Nanobody design against a DUF4242 domain

An aspartate sits on a helix of the target, a DUF4242 domain-containing protein from Actinomycetes, its negative charge close to greasy valines. Our binder is a nanobody facing this mixed surface. Both the complexes and the binding outcomes described here come from computation, not measurement.

Target sequence: MYLAIVTLVPGAATPRQPIDEQVLVDVLWTRVTPTDRIEHISTAVSADVIELGFYVHAENRREADRAARSIGDRACGTVPVLREWRPAPGARDQ

Starting nanobody, numbered sequentially rather than by an antibody scheme: DVQLQESGGGLVQAGGSLRLSCAASGSISSLLAVGWWRQAPGKEREFVARIIEKPNIKLADSVKGRFTISIDSAENTLALQMNRLKPEDTAVYYCFALDTGQYWGQGTQVTVSS

The aspartate is the target's D26, which shares its helix with V23, V27, T30 and R31. The site also includes a loop from Q17 to D20 and a short helical stretch bearing P80, V81 and R83. Every swap is in the binder, and each trial is compared with the working design, the best so far.

Trial 1 is R50->Y in CDR2, where the arginine lies against the target's V23 and forms a salt bridge with D26. Once this swap is made, the predicted interaction is greatly strengthened, and Y50 is carried forward. The tyrosine rests on both residues and hydrogen-bonds to D26. Its ring probably suits the greasy surroundings while its hydroxyl satisfies the acid.

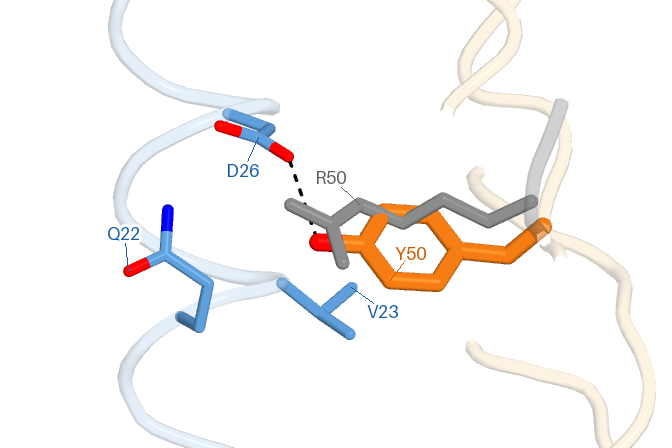
R50->Y beside the target's Q22, V23 and D26, with the old side chain gray, the new one orange and target residues blue. In every panel, a dashed line is a polar contact in that particular model; only those that persist from model to model count as bonds in the text.

Trial 2 pairs L32->F in CDR1 with T100->Y in CDR3. L32 touches the target's V27, while T100 only grazes P80 and V81. The pair weakens predicted binding and is dropped. F32 spreads over V27, V79 and P80, and Y100 meets P80 and hydrogen-bonds to R83, but the binder's D99 loses P80. Two new rings may crowd that proline.

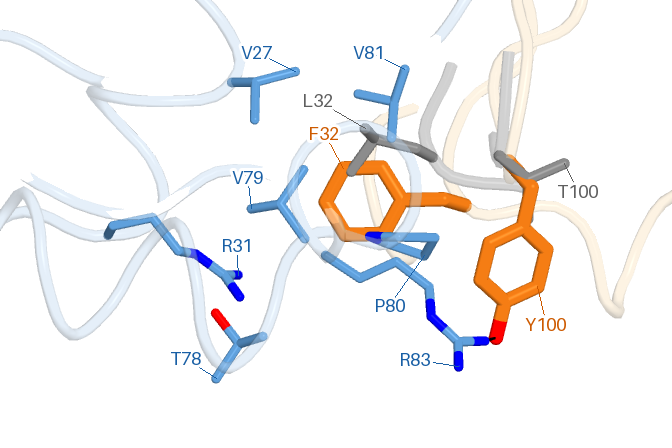
L32->F and T100->Y near the target's V27, V79, P80 and R83.

Trial 3 combines Y50->L with E53->I, changing the tyrosine on the target's V23 and D26 and the CDR2 glutamate that pairs with R31. This variant will presumably bind far more weakly than the working design. It has no reliable modelled position, perhaps because neither new side chain can partner a charged group.

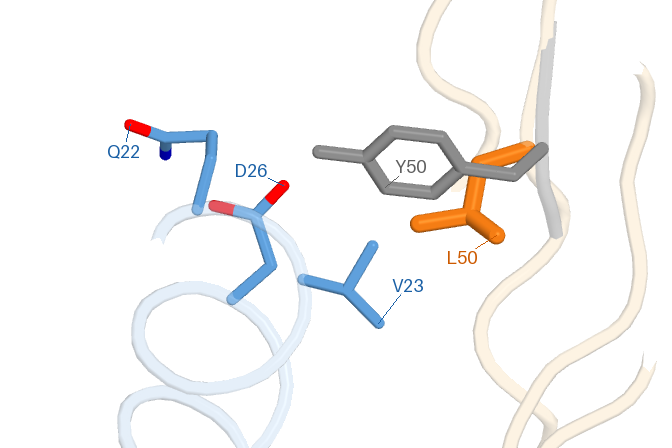
Y50->L laid onto the earlier pose, beside the target's Q22, V23 and D26.

Trial 4 makes G101->T and Q102->L in CDR3. The glycine brushes the target's Q17 and V81, and the glutamine touches I19 and hydrogen-bonds to the D20 backbone. Following these swaps, predicted binding is sharply reduced, and the model cannot place the binder with confidence. Losing glycine's flexibility or glutamine's amide could be responsible.

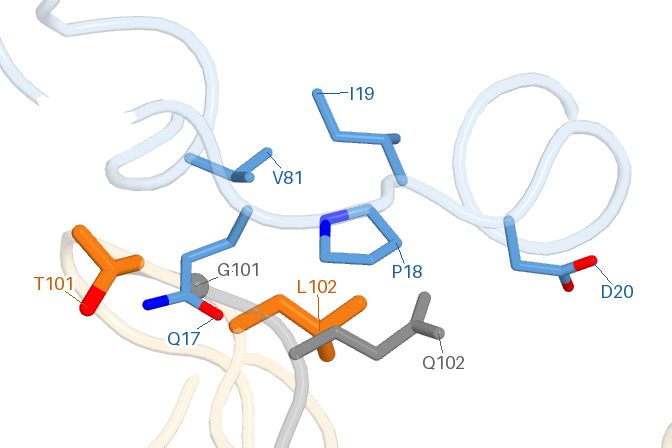
G101->T and Q102->L near the target's Q17, I19, D20 and V81.

Trial 5 tries L98->Y and D99->I. L98 leans on the target's V81, while D99 touches P80 and forms a backbone-to-backbone hydrogen bond with V81. Once both are made, the computed interaction is badly undermined and the arrangement is uncertain. A bulky ring and a beta-branched neighbor might disturb the backbone pairing.

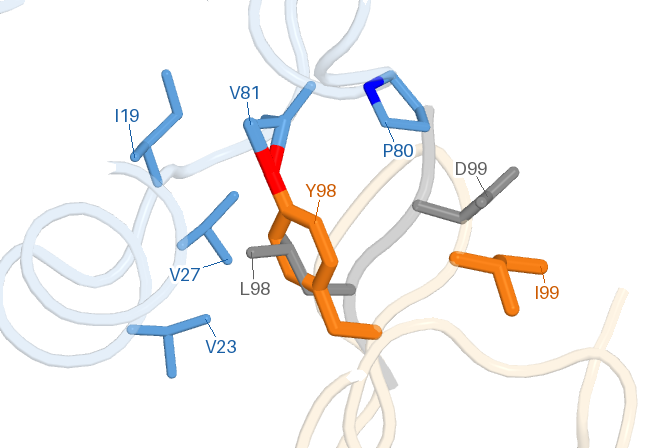
L98->Y and D99->I near the target's I19, P80 and V81.

Trial 6 joins Y50->F to I52->V, trimming the hydroxyl that bonds to the target's D26 and the CDR2 side chain lying across D26 and V27. These swaps greatly weaken predicted binding, leaving no trustworthy complex. The lost hydrogen bond is a plausible cause, but so is valine's shorter reach.

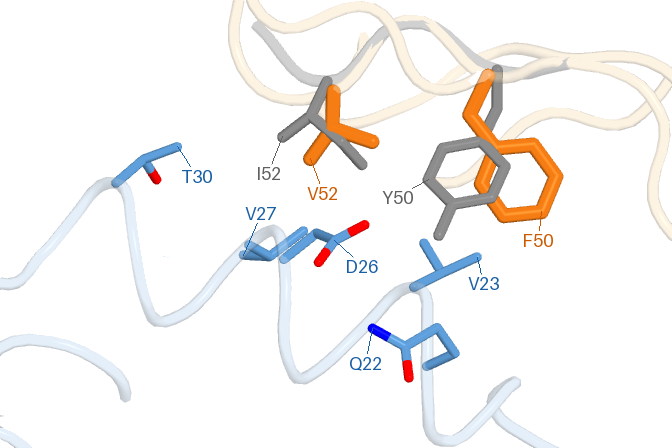
Y50->F and I52->V laid onto the earlier pose, along the target's V23, D26 and V27.

Trial 7 is I52->L alone, again at the contact with the target's D26 and V27. The variant is expected to bind more weakly than the working design. Leucine keeps those contacts and adds T30, but the binder's D99 leaves P80, so the different branching may shift how the nanobody sits.

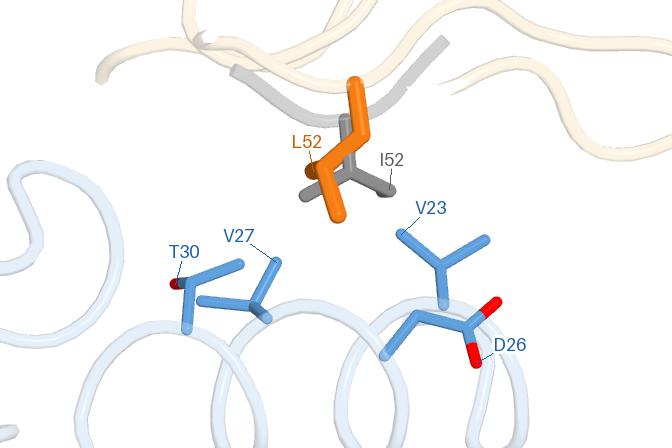
I52->L against the target's D26, V27 and T30.

Trial 8 repeats I52->L and adds F96->W in CDR3, where phenylalanine rests on the target's V23. Following these swaps, predicted binding is enhanced, and both enter the working design. L52 again reaches T30 and W96 stays on V23. The binder's W37 gains the target's D20 and L98 gains I19, while Q102 gives up its contacts with both. Only the tryptophan distinguishes this variant from trial 7, so it earns the credit, probably by filling the space over V23 better.

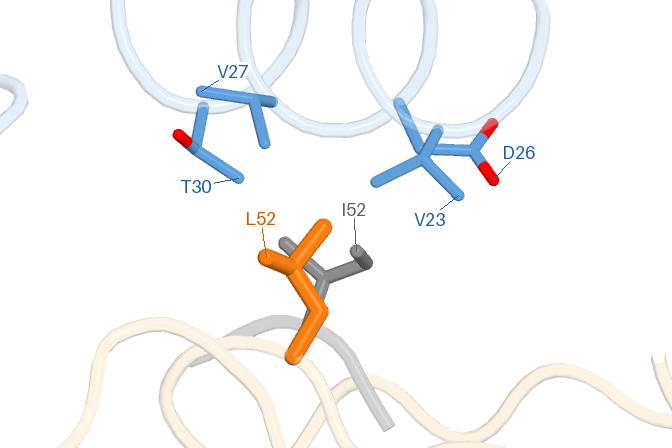
I52->L beside the target's V23, D26, V27 and T30.

Trial 9 makes W96->L and T100->M, replacing the ring on the target's V23 and the threonine skimming P80 and V81. Once they are made, the modelled interaction is severely undermined. M100 reaches P80 and R83, but L96 finds no stable contact, and the binder's L52 and D99 lose T30 and P80 respectively. Despite hydrogen bonds gained elsewhere, uncovering V23 probably costs too much.

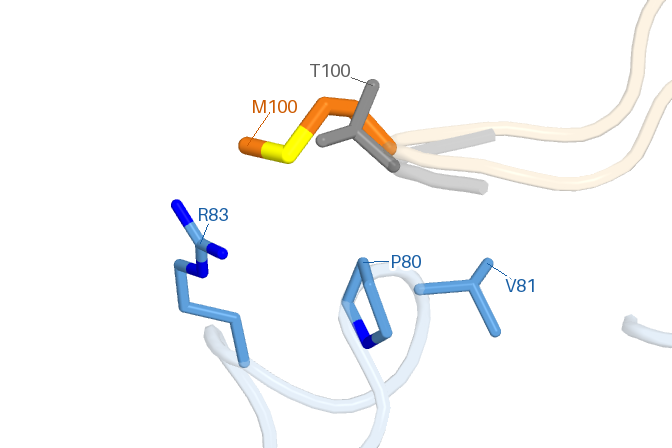
T100->M near the target's P80, V81 and R83.

Trial 10 tries L32->T, on the target's V27, with D99->E, at P80 and V81. The pair leaves predicted binding about unchanged and is not adopted. T32 still touches V27, and E99 retains P80 and the bond to V81. Since that bond uses the backbone, a longer acid can plausibly stand in.

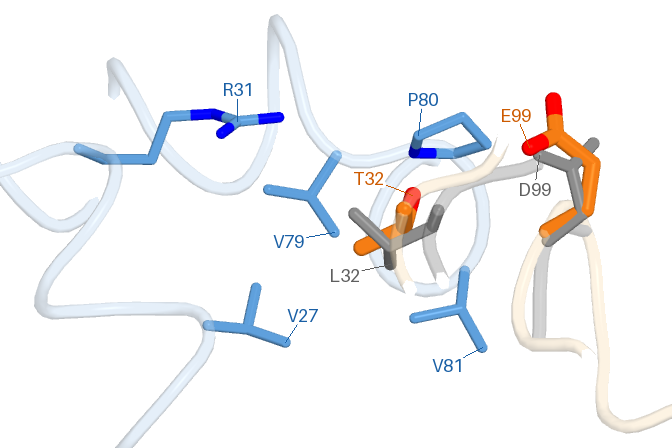
L32->T and D99->E near the target's V27, P80 and V81.

Trial 11 brings L32->Y and L52->K to the two leucines on the target's V27, of which L52 also touches D26 and T30. This variant will presumably bind much more weakly, and its placement is unresolved. Although D26 is nearby, lysine may put charge against the valine, or tyrosine may be too bulky.

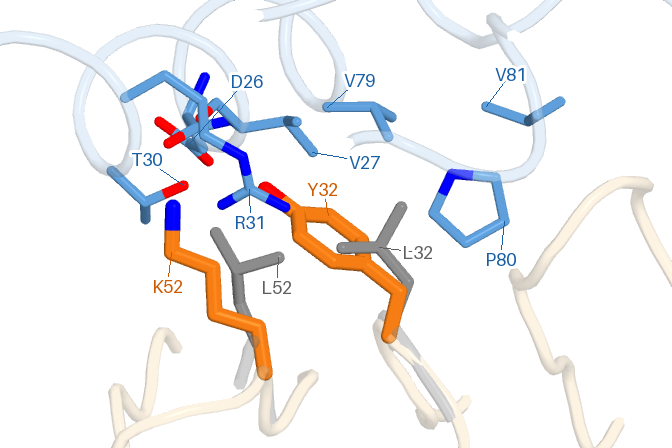
L32->Y and L52->K laid onto the earlier pose, near the target's D26, V27, T30 and R31.

Trial 12 combines L52->R with W96->F, altering the contacts with the target's D26, V27 and T30 and with V23. Following these swaps, predicted binding falls steeply and no dependable complex emerges. Trials 7 and 8 already favor tryptophan over phenylalanine, and an arginine near the target's R31 may add repulsion.

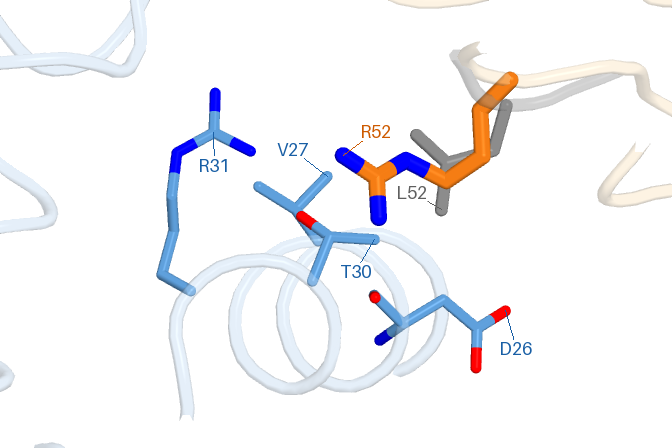
L52->R laid onto the earlier pose, beside the target's D26, V27, T30 and R31.

Trial 13 pairs L32->P, on the target's V27, with D99->E, at P80 and V81. Once these are made, the predicted interaction is heavily undermined. P32 touches P80 instead of V27, and E99 keeps only its backbone bond. Trial 10 carries the same glutamate, which points to the proline, perhaps because it constrains CDR1 and uncovers V27.

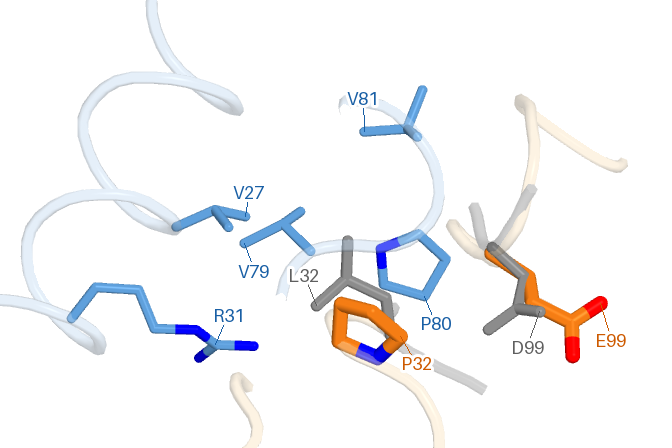
L32->P and D99->E near the target's V27, P80 and V81.

Trial 14 makes L32->I, again on the target's V27, and E53->H, at the salt bridge to R31. Together they weaken predicted binding. I32 covers V27 and P80, but H53 has no lasting partner, and the binder's L52 and D99 slip off T30 and P80 respectively. The missing charge pair is the likeliest cause.

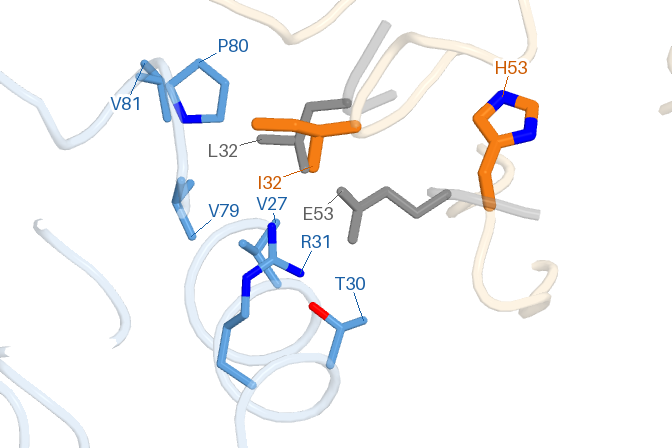
L32->I and E53->H near the target's V27, R31 and P80.

Trial 15 applies L52->A and D99->S, shortening the residues that meet the target's D26, V27 and T30 and its P80 and V81. The variant is expected to bind far more weakly, and the model offers no convincing fit. Smaller side chains may leave gaps in both places.

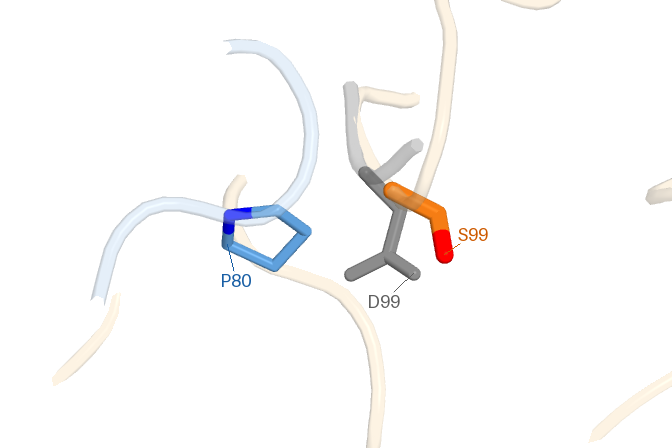
D99->S laid onto the earlier pose, beside the target's P80.

Trial 16 sets L32->Y beside L52->D, replacing the leucines that between them cover the target's D26, V27 and T30. Following these swaps, computed binding is greatly reduced, with no clear binding position. An acid facing D26 should be repelled, though this variant also shares its tyrosine with trial 11.

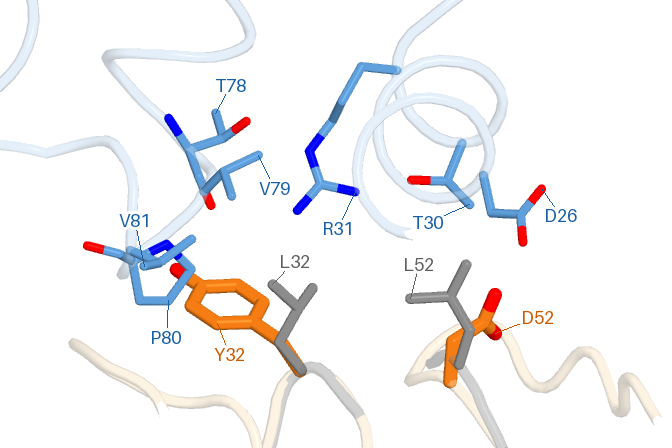
L32->Y and L52->D laid onto the earlier pose, near the target's D26, T30, R31 and P80.

Trial 17 makes L52->I and T100->Y. The leucine spans the target's D26, V27 and T30, and the threonine lies at the fringe of P80 and V81. Once both are made, the predicted interaction is strengthened, and both are kept. I52 gives up T30, while Y100 rests on P80 and R83 and hydrogen-bonds to R83. The binder's L32 gains P80, and K58 loses its packing against D26 but still pairs with its charge. Either swap may help: trial 7 also favors isoleucine, and Y100 may fit better alongside L32 than alongside trial 2's F32.

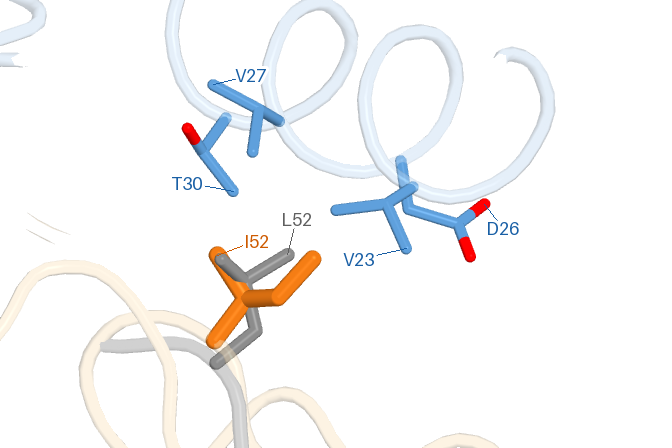
L52->I beside the target's V23, D26, V27 and T30.

This design is the best overall. It differs from the start by R50->Y, F96->W and T100->Y, and is predicted to bind far better, with a confidently modelled interface.

Final sequence: DVQLQESGGGLVQAGGSLRLSCAASGSISSLLAVGWWRQAPGKEREFVAYIIEKPNIKLADSVKGRFTISIDSAENTLALQMNRLKPEDTAVYYCWALDYGQYWGQGTQVTVSS

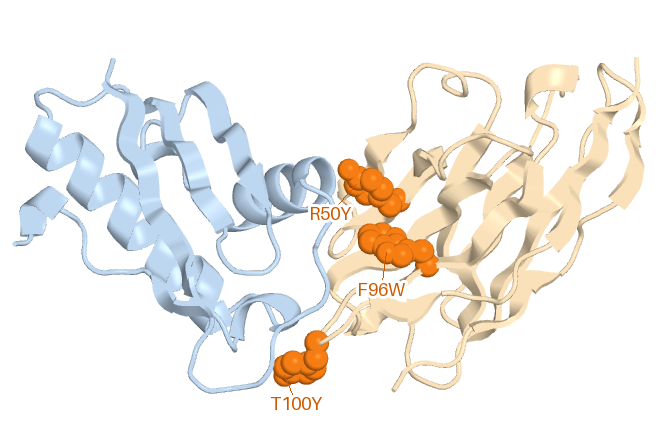
The whole final complex, with the target pale blue, the binder pale orange and side chains that differ from the start as orange spheres.

Against this target, the predictions favor covering the helix's valines while giving its charges partners. The clearest preferences are tyrosine at binder position 50, bonding to the target's D26, and tryptophan at 96, over V23. Around V27 they favor a medium nonpolar side chain at 52, preferably isoleucine, and a modest one such as leucine or threonine at 32. The binder's E53 and K58 supply opposite charges for R31 and D26. In CDR3, the favored design has L98 on I19 and V81, an acid at 99 whose backbone pairs with V81, Y100 reaching R83, and G101 and Q102 left in place. The predictions argue against proline or rings at 32, charged or small residues at 52, a smaller side chain at 96, and stripping the polar groups from 50 or 53, though most of these warnings rest on paired swaps.